# Side-chain replacements in a minibinder against a DUF2283 domain-containing protein

Our target was a DUF2283 domain-containing protein: MKEPYLEVTFRHGQPLAAYLYLPRQQGEKSRKTAKAGQGLIIDFGESGNPIGIEITAPSNVTADDINCVLVKLGLSRISNKELAPLHAA

The starting minibinder was: MTIWLDKIVSAERVADDGTEYVAVRMDFSADDGRSGTFSAYTDAATYEPASVIAMLRAEFEEYLQ

This is the structural model for those sequences.
Amino acid sequence: MKEPYLEVTFRHGQPLAAYLYLPRQQGEKSRKTAKAGQGLIIDFGESGNPIGIEITAPSNVTADDINCVLVKLGLSRISNKELAPLHAA
Amino acid sequence: MTIWLDKIVSAERVADDGTEYVAVRMDFSADDGRSGTFSAYTDAATYEPASVIAMLRAEFEEYLQ
């Protein structure tokens, strides 16, 4: 996987949880996590690089909250339209 | 009958000719136990998730008939 992508899981029409997949080596698995506030959890792979962001409370976070985490990690921002499914109903 | 949207997976991609698009996959279920997965590709500039949801939901409804 070479580009970020977003997965949003719903329960009865409401966002339950989401995961932002970050670029990673094929088959790389989460080895360590760190809390980033707002229900966001950063997954780090075997290389020590960030490989994903768990979004445990999609209703409580904004695109800016997620992008702030990405910038702190040294990563490029993701467009609001790519993140828009977080609040799709 | 009630239809649920269970999952959206979306990614912004760049085609070989440089065109930016969004690839979207959605999982739906019905309360009678049936489910389906539907996909769409749309220009990134005009991507509106609510419109794509409505379109793919309608495809699932048609499949259920």

Every complex here was modelled, so the structures and binding outcomes alike are predictions rather than measurements.

Candidate 1. We began with two replacements, A11M and P49I. Ala11, on the binder's first strand, rested against target Tyr5, while Pro49, in its first helix, lay against target Ala84 and Pro85. What the pair did to predicted binding was improve it, and this candidate became the reference, the design to build on and compare against. Met11 and Ile49 kept the same partners and may have covered them better, but neither could be credited alone.

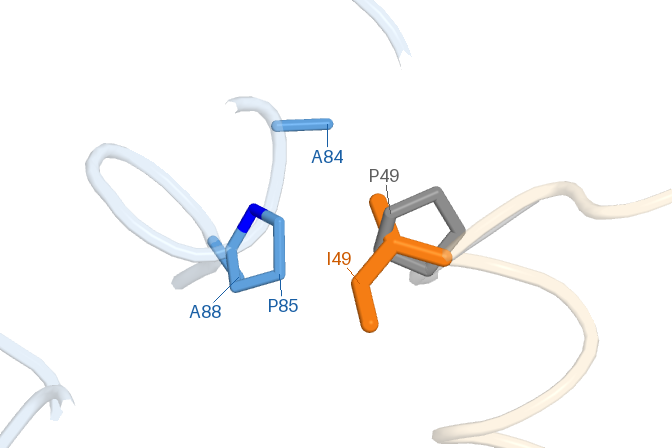
P49I beside target Ala84, Pro85 and Ala88, with the old side chain in gray, the new one in orange and target residues in blue. In every panel, a dashed line is a polar contact in that particular model; some don't hold up in repeat predictions, and the text doesn't count them.

Candidate 2. E12L replaced a first-strand glutamate that sat against target Glu82, another negative charge. The modelled interaction gained a great deal of strength over the reference, and the replacement was kept. Leu12 still touched Glu82, so the likely benefit was keeping the contact while removing the repulsion.

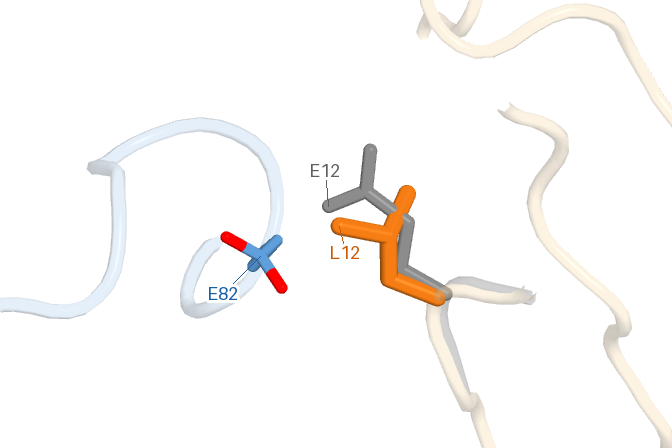
E12L beside target Glu82.

Candidate 3. V9G removed a first-strand side chain that lay across target Tyr5 and Glu7. Here the replacement raised predicted binding, and it was carried forward. Gly9 only grazed target Tyr5, Leu6 and Glu7, and binder Lys7 lost its salt bridge to that glutamate. The contacts did not explain the gain.

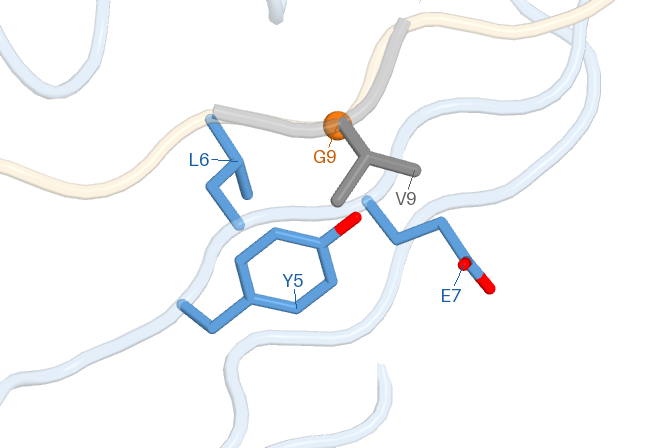
V9G with target Tyr5, Leu6 and Glu7.

Candidate 4. R13K exchanged one positive residue for another on the first strand, where Arg13 just brushed target Glu3. What it did to computed binding was essentially nothing, so the reference stood. Lys13 found no lasting partner, suggesting that the arginine's light contact had contributed little.

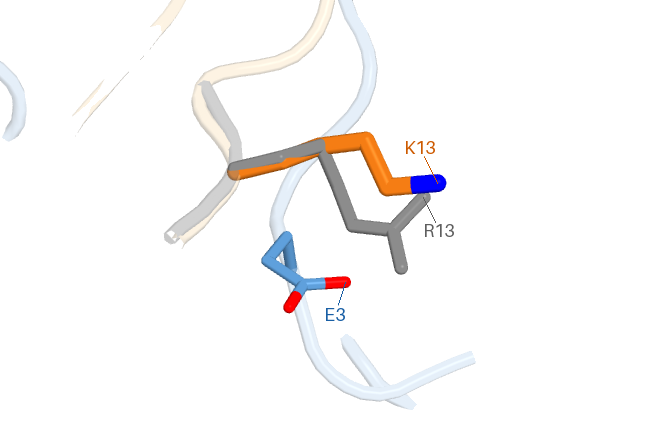
R13K near target Glu3.

Candidate 5. A45W altered a binder loop, where the backbone of Ala45 hydrogen-bonded to target Lys81. The predicted interaction lost a great deal of strength against the reference, and alanine stayed. Trp45 lacked that bond and hardly reached Lys81. Perhaps the loop could not hold its position with so bulky a ring.

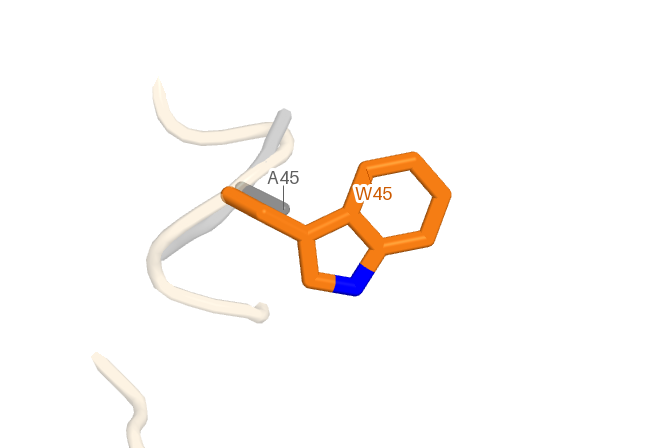
A45W in the binder's loop.

Candidate 6. S10M lengthened a first-strand residue whose backbone was hydrogen-bonded to that of target Leu6. Here the replacement lowered predicted binding and was dropped. Met10 kept the bond and added contact with target Glu82 and Pro85, but binder Ala45 lost its hydrogen bond to target Lys81. The added bulk may have displaced the loop.

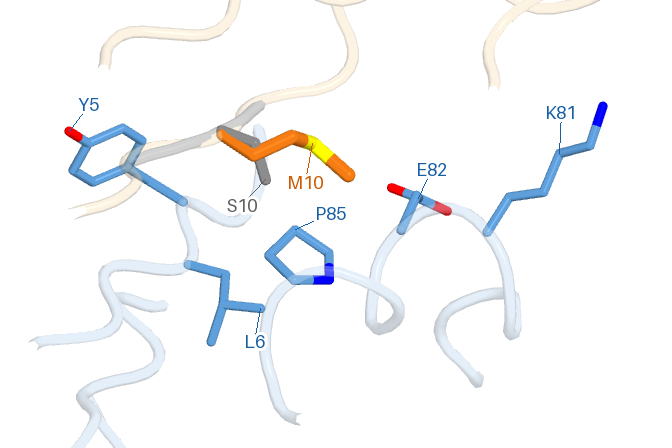
S10M with target Leu6, Lys81, Glu82 and Pro85.

Candidate 7. S10Y and L12D came together on the first strand, where Ser10 paired with target Leu6 and Leu12 leaned on target Glu82. What they did to modelled binding was reduce it sharply, and neither was kept. Tyr10 preserved the pairing and reached target Glu82 and Pro85, Asp12 put a negative charge near Glu82, and binder Met11 lost contact with target Glu3. Repulsion and crowding were both plausible, but their shares could not be separated.

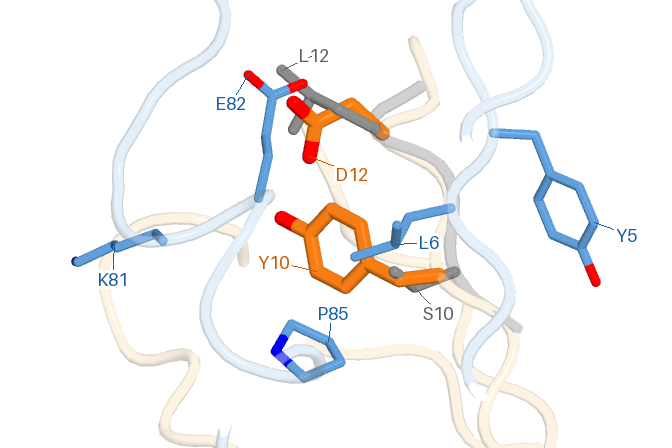
S10Y and L12D with target Leu6, Glu82 and Pro85.

Candidate 8. A44F put an aromatic ring on the binder loop, where Ala44 made only glancing contact with target Lys81. The computed interaction gained strength, and this became the new reference. Phe44 settled against target Lys81 and Glu82, and its backbone hydrogen-bonded to Lys81. The ring probably covered the carbon portions of those charged side chains, helping to seat the loop.

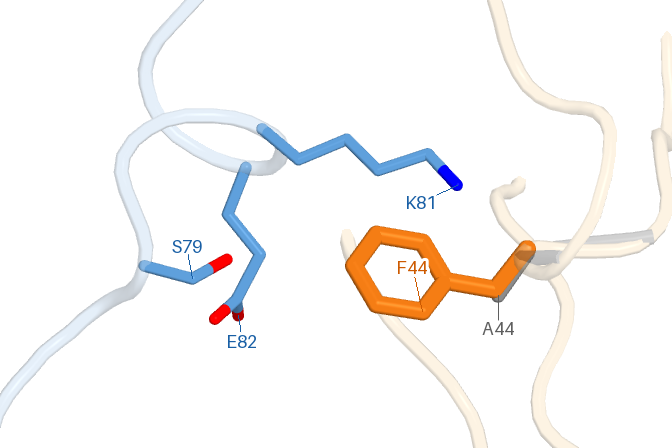
A44F with target Ser79, Lys81 and Glu82.

Candidate 9. L12E restored the original first-strand glutamate where Leu12 met target Glu82. Here the reversal lowered predicted binding steeply, so leucine remained. Glu12 again brought like charges together, and binder Phe44 lost its contact with Glu82. This mirrored candidate 2 and strengthened the case for repulsion at this position.

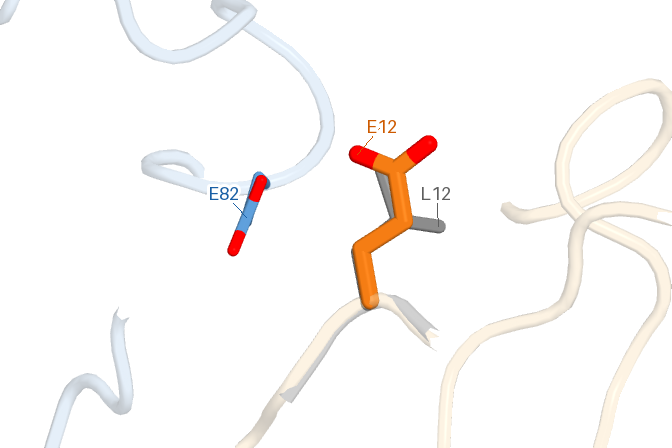
L12E beside target Glu82.

Candidate 10. M11Q introduced a polar side chain where Met11, on the first strand, lay against target Met1, Glu3 and Tyr5. What this did to expected binding was essentially nothing, and methionine was retained. Gln11 gave up Met1, still touched Glu3 and Tyr5, and hydrogen-bonded to the backbone of Glu3. The new bond may have offset the lost packing.

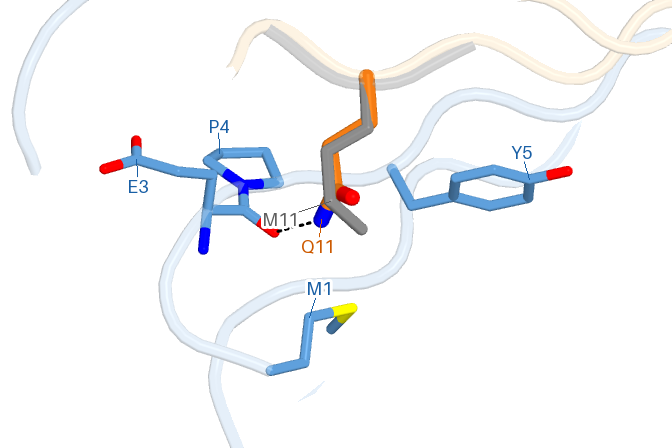
M11Q with target Met1, Glu3, Pro4 and Tyr5.

Candidate 11. S10I and I49M changed the strand serine paired with target Leu6 and the helix isoleucine resting on target Ala84 and Pro85. The modelled interaction lost strength against the reference, and both were discarded. Ile10 kept the backbone bond and pressed against target Leu6 and Pro85, Met49 kept the same partners, and binder Tyr47 gained a hydrogen bond to the backbone of target Lys81. Bulk at position 10 was again a suspect, although Met49 could have contributed.

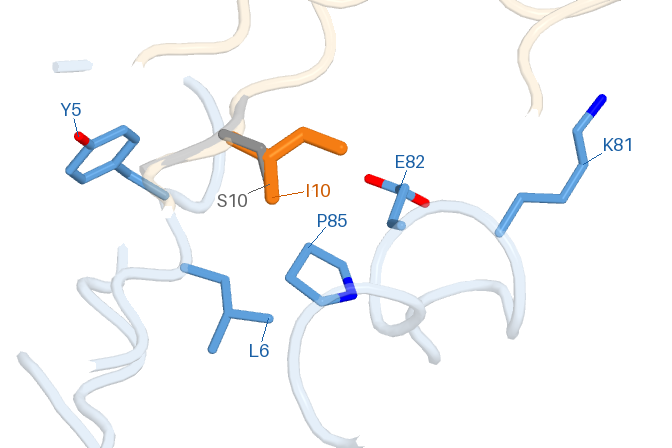
S10I with target Leu6, Lys81 and Pro85.

Candidate 12. I8V trimmed a first-strand isoleucine that shared a backbone hydrogen bond with target Val8 and nestled against target Phe10 and Pro85. Here the replacement kept predicted binding steady, leaving the reference unchanged. The binder's new valine preserved all those contacts, so a slightly smaller nonpolar side chain apparently sufficed.

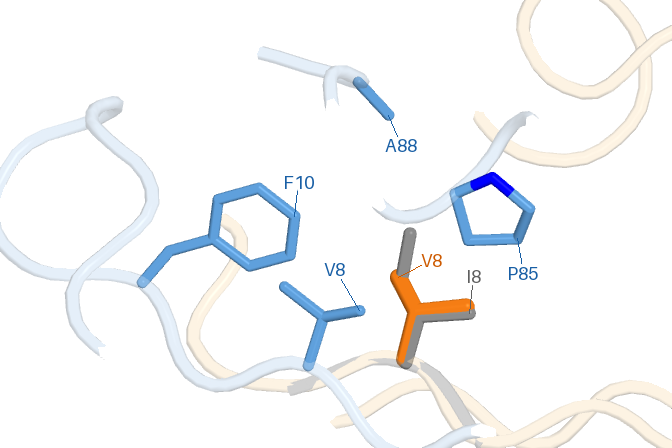
I8V with target Val8, Phe10 and Pro85.

Candidate 13. R25E reversed a charge on the binder's second strand, where Arg25 had no persistent contact with the target. What it did to computed binding was negligible, and it was not adopted. Glu25 had no partner either, which probably explained why this glutamate was tolerated when one at position 12 was not.

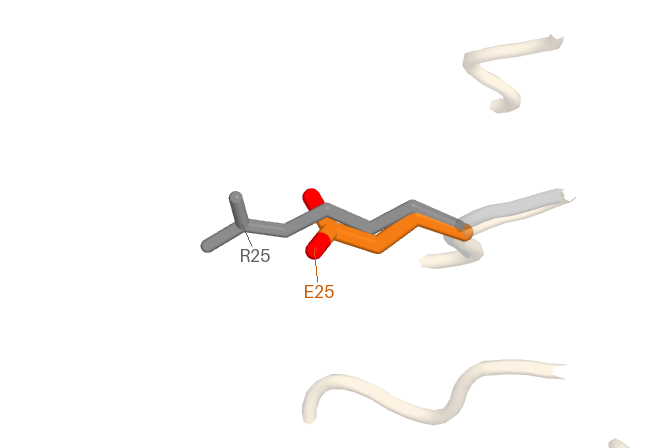
R25E on the binder's second strand.

Candidate 14. L5A shortened the first-strand leucine that lay against target Phe10. The predicted interaction lost strength against the reference, so leucine stayed. Ala5 scarcely reached the ring, and its methyl group was presumably too small to bury that hydrophobic surface.

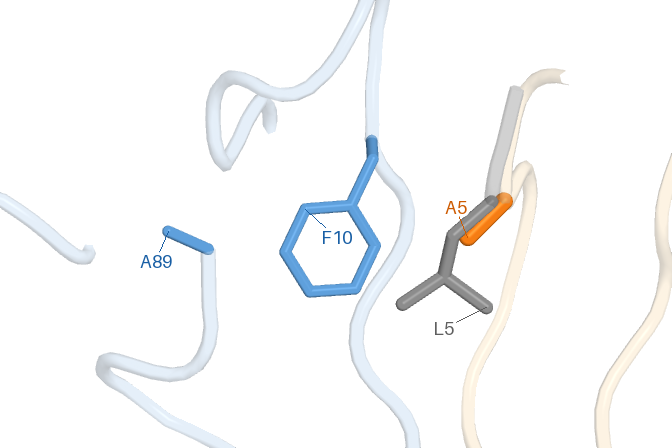
L5A with target Phe10 and Ala89.

Candidate 15. Y47Q replaced the binder loop tyrosine that rested on target Lys81. Here the replacement greatly lowered modelled binding and was set aside. Gln47 made no stable contact, binder Phe44 and Ala45 both lost their backbone hydrogen bonds to Lys81, and Phe44 came away from target Glu82. A new hydrogen bond from binder Ser10 to the backbone of Glu82 did not compensate. The tyrosine ring seemed to have held the whole loop in place.

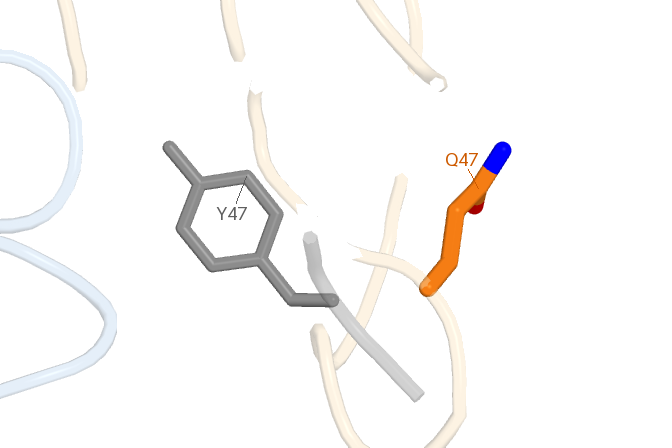
Y47Q, with the old binder laid onto the new pose.

Candidate 16. S10Q placed a longer polar side chain at the strand serine paired with target Leu6. What it did to predicted binding was reduce it, and serine remained. Gln10 kept the pairing, hydrogen-bonded to the backbones of target Lys81 and Glu82, and touched target Pro85, but binder Phe44 lost contact with Glu82. As with methionine, the new contacts appeared to come at the loop's expense.

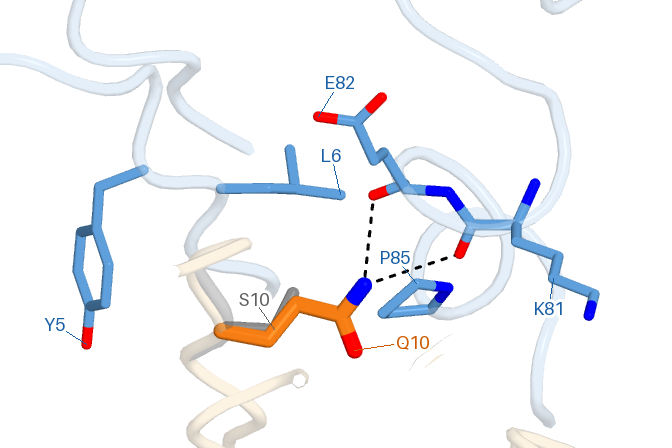
S10Q with target Leu6, Lys81, Glu82 and Pro85.

Candidate 17. I8H put a polar ring on the first strand, where Ile8 paired with target Val8 and touched target Phe10 and Pro85. The computed interaction lost strength against the reference, and isoleucine was retained. His8 kept those contacts, added packing against Val8 and hydrogen-bonded to the backbone of Pro85, while binder Ile49 reached target Ala88. Burying a polar ring among nonpolar neighbours may have cost more than these additions returned.

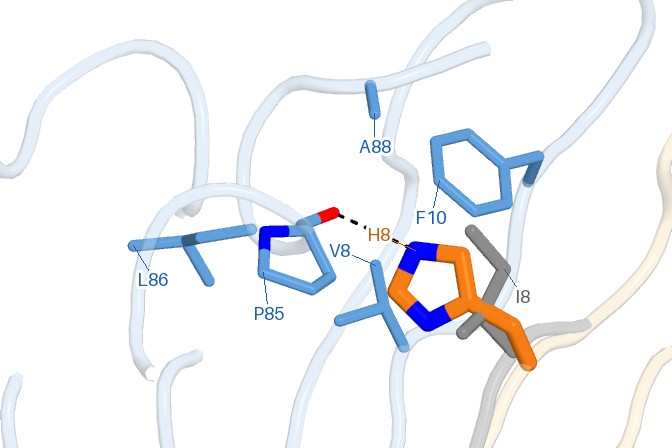
I8H with target Val8, Phe10, Pro85 and Ala88.

The best design overall was candidate 8, carrying A11M, P49I, E12L, V9G and A44F. It was predicted to bind far better than the starting design, with a confidently modelled interface.

Its sequence was: MTIWLDKIGSMLRVADDGTEYVAVRMDFSADDGRSGTFSAYTDFATYEIASVIAMLRAEFEEYLQ

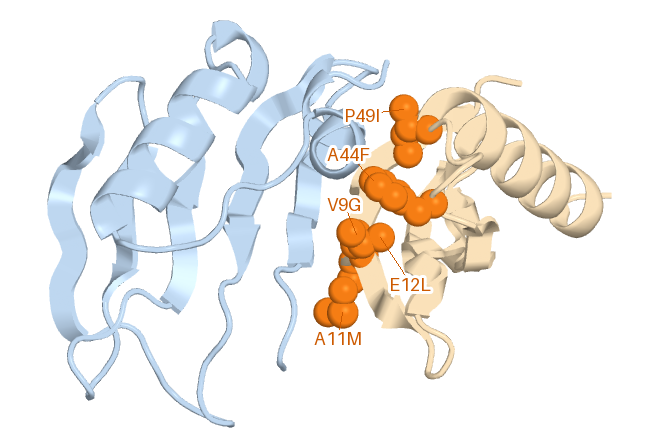
The final complex, with the target in pale blue, the binder in pale orange and side chains that differ from the start as orange spheres.

So what did this target want from a binder? The predictions favored a strand whose backbone, at binder positions 6, 8 and 10, paired with target Phe10, Val8 and Leu6. Along that strand they favored leucine over alanine at 5, against target Phe10, and isoleucine or valine at 8, against target Phe10 and Pro85. They preferred glycine to valine at 9, a small serine at 10, and an uncharged leucine at 12 beside target Glu82. Position 11 accepted either methionine or glutamine.

Against the target's helix, the predictions favored aromatic rings at binder positions 44 and 47, both on target Lys81, with a small alanine at 45. Binder Ile49 covered target Ala84 and Pro85, though its contribution was never isolated. The things to avoid in the binder were a negative charge at 12, bulk at 10 or 45, histidine at 8, and loss of the ring at 47. Extra contacts at position 10 did not improve predicted binding when they came with losses in the loop.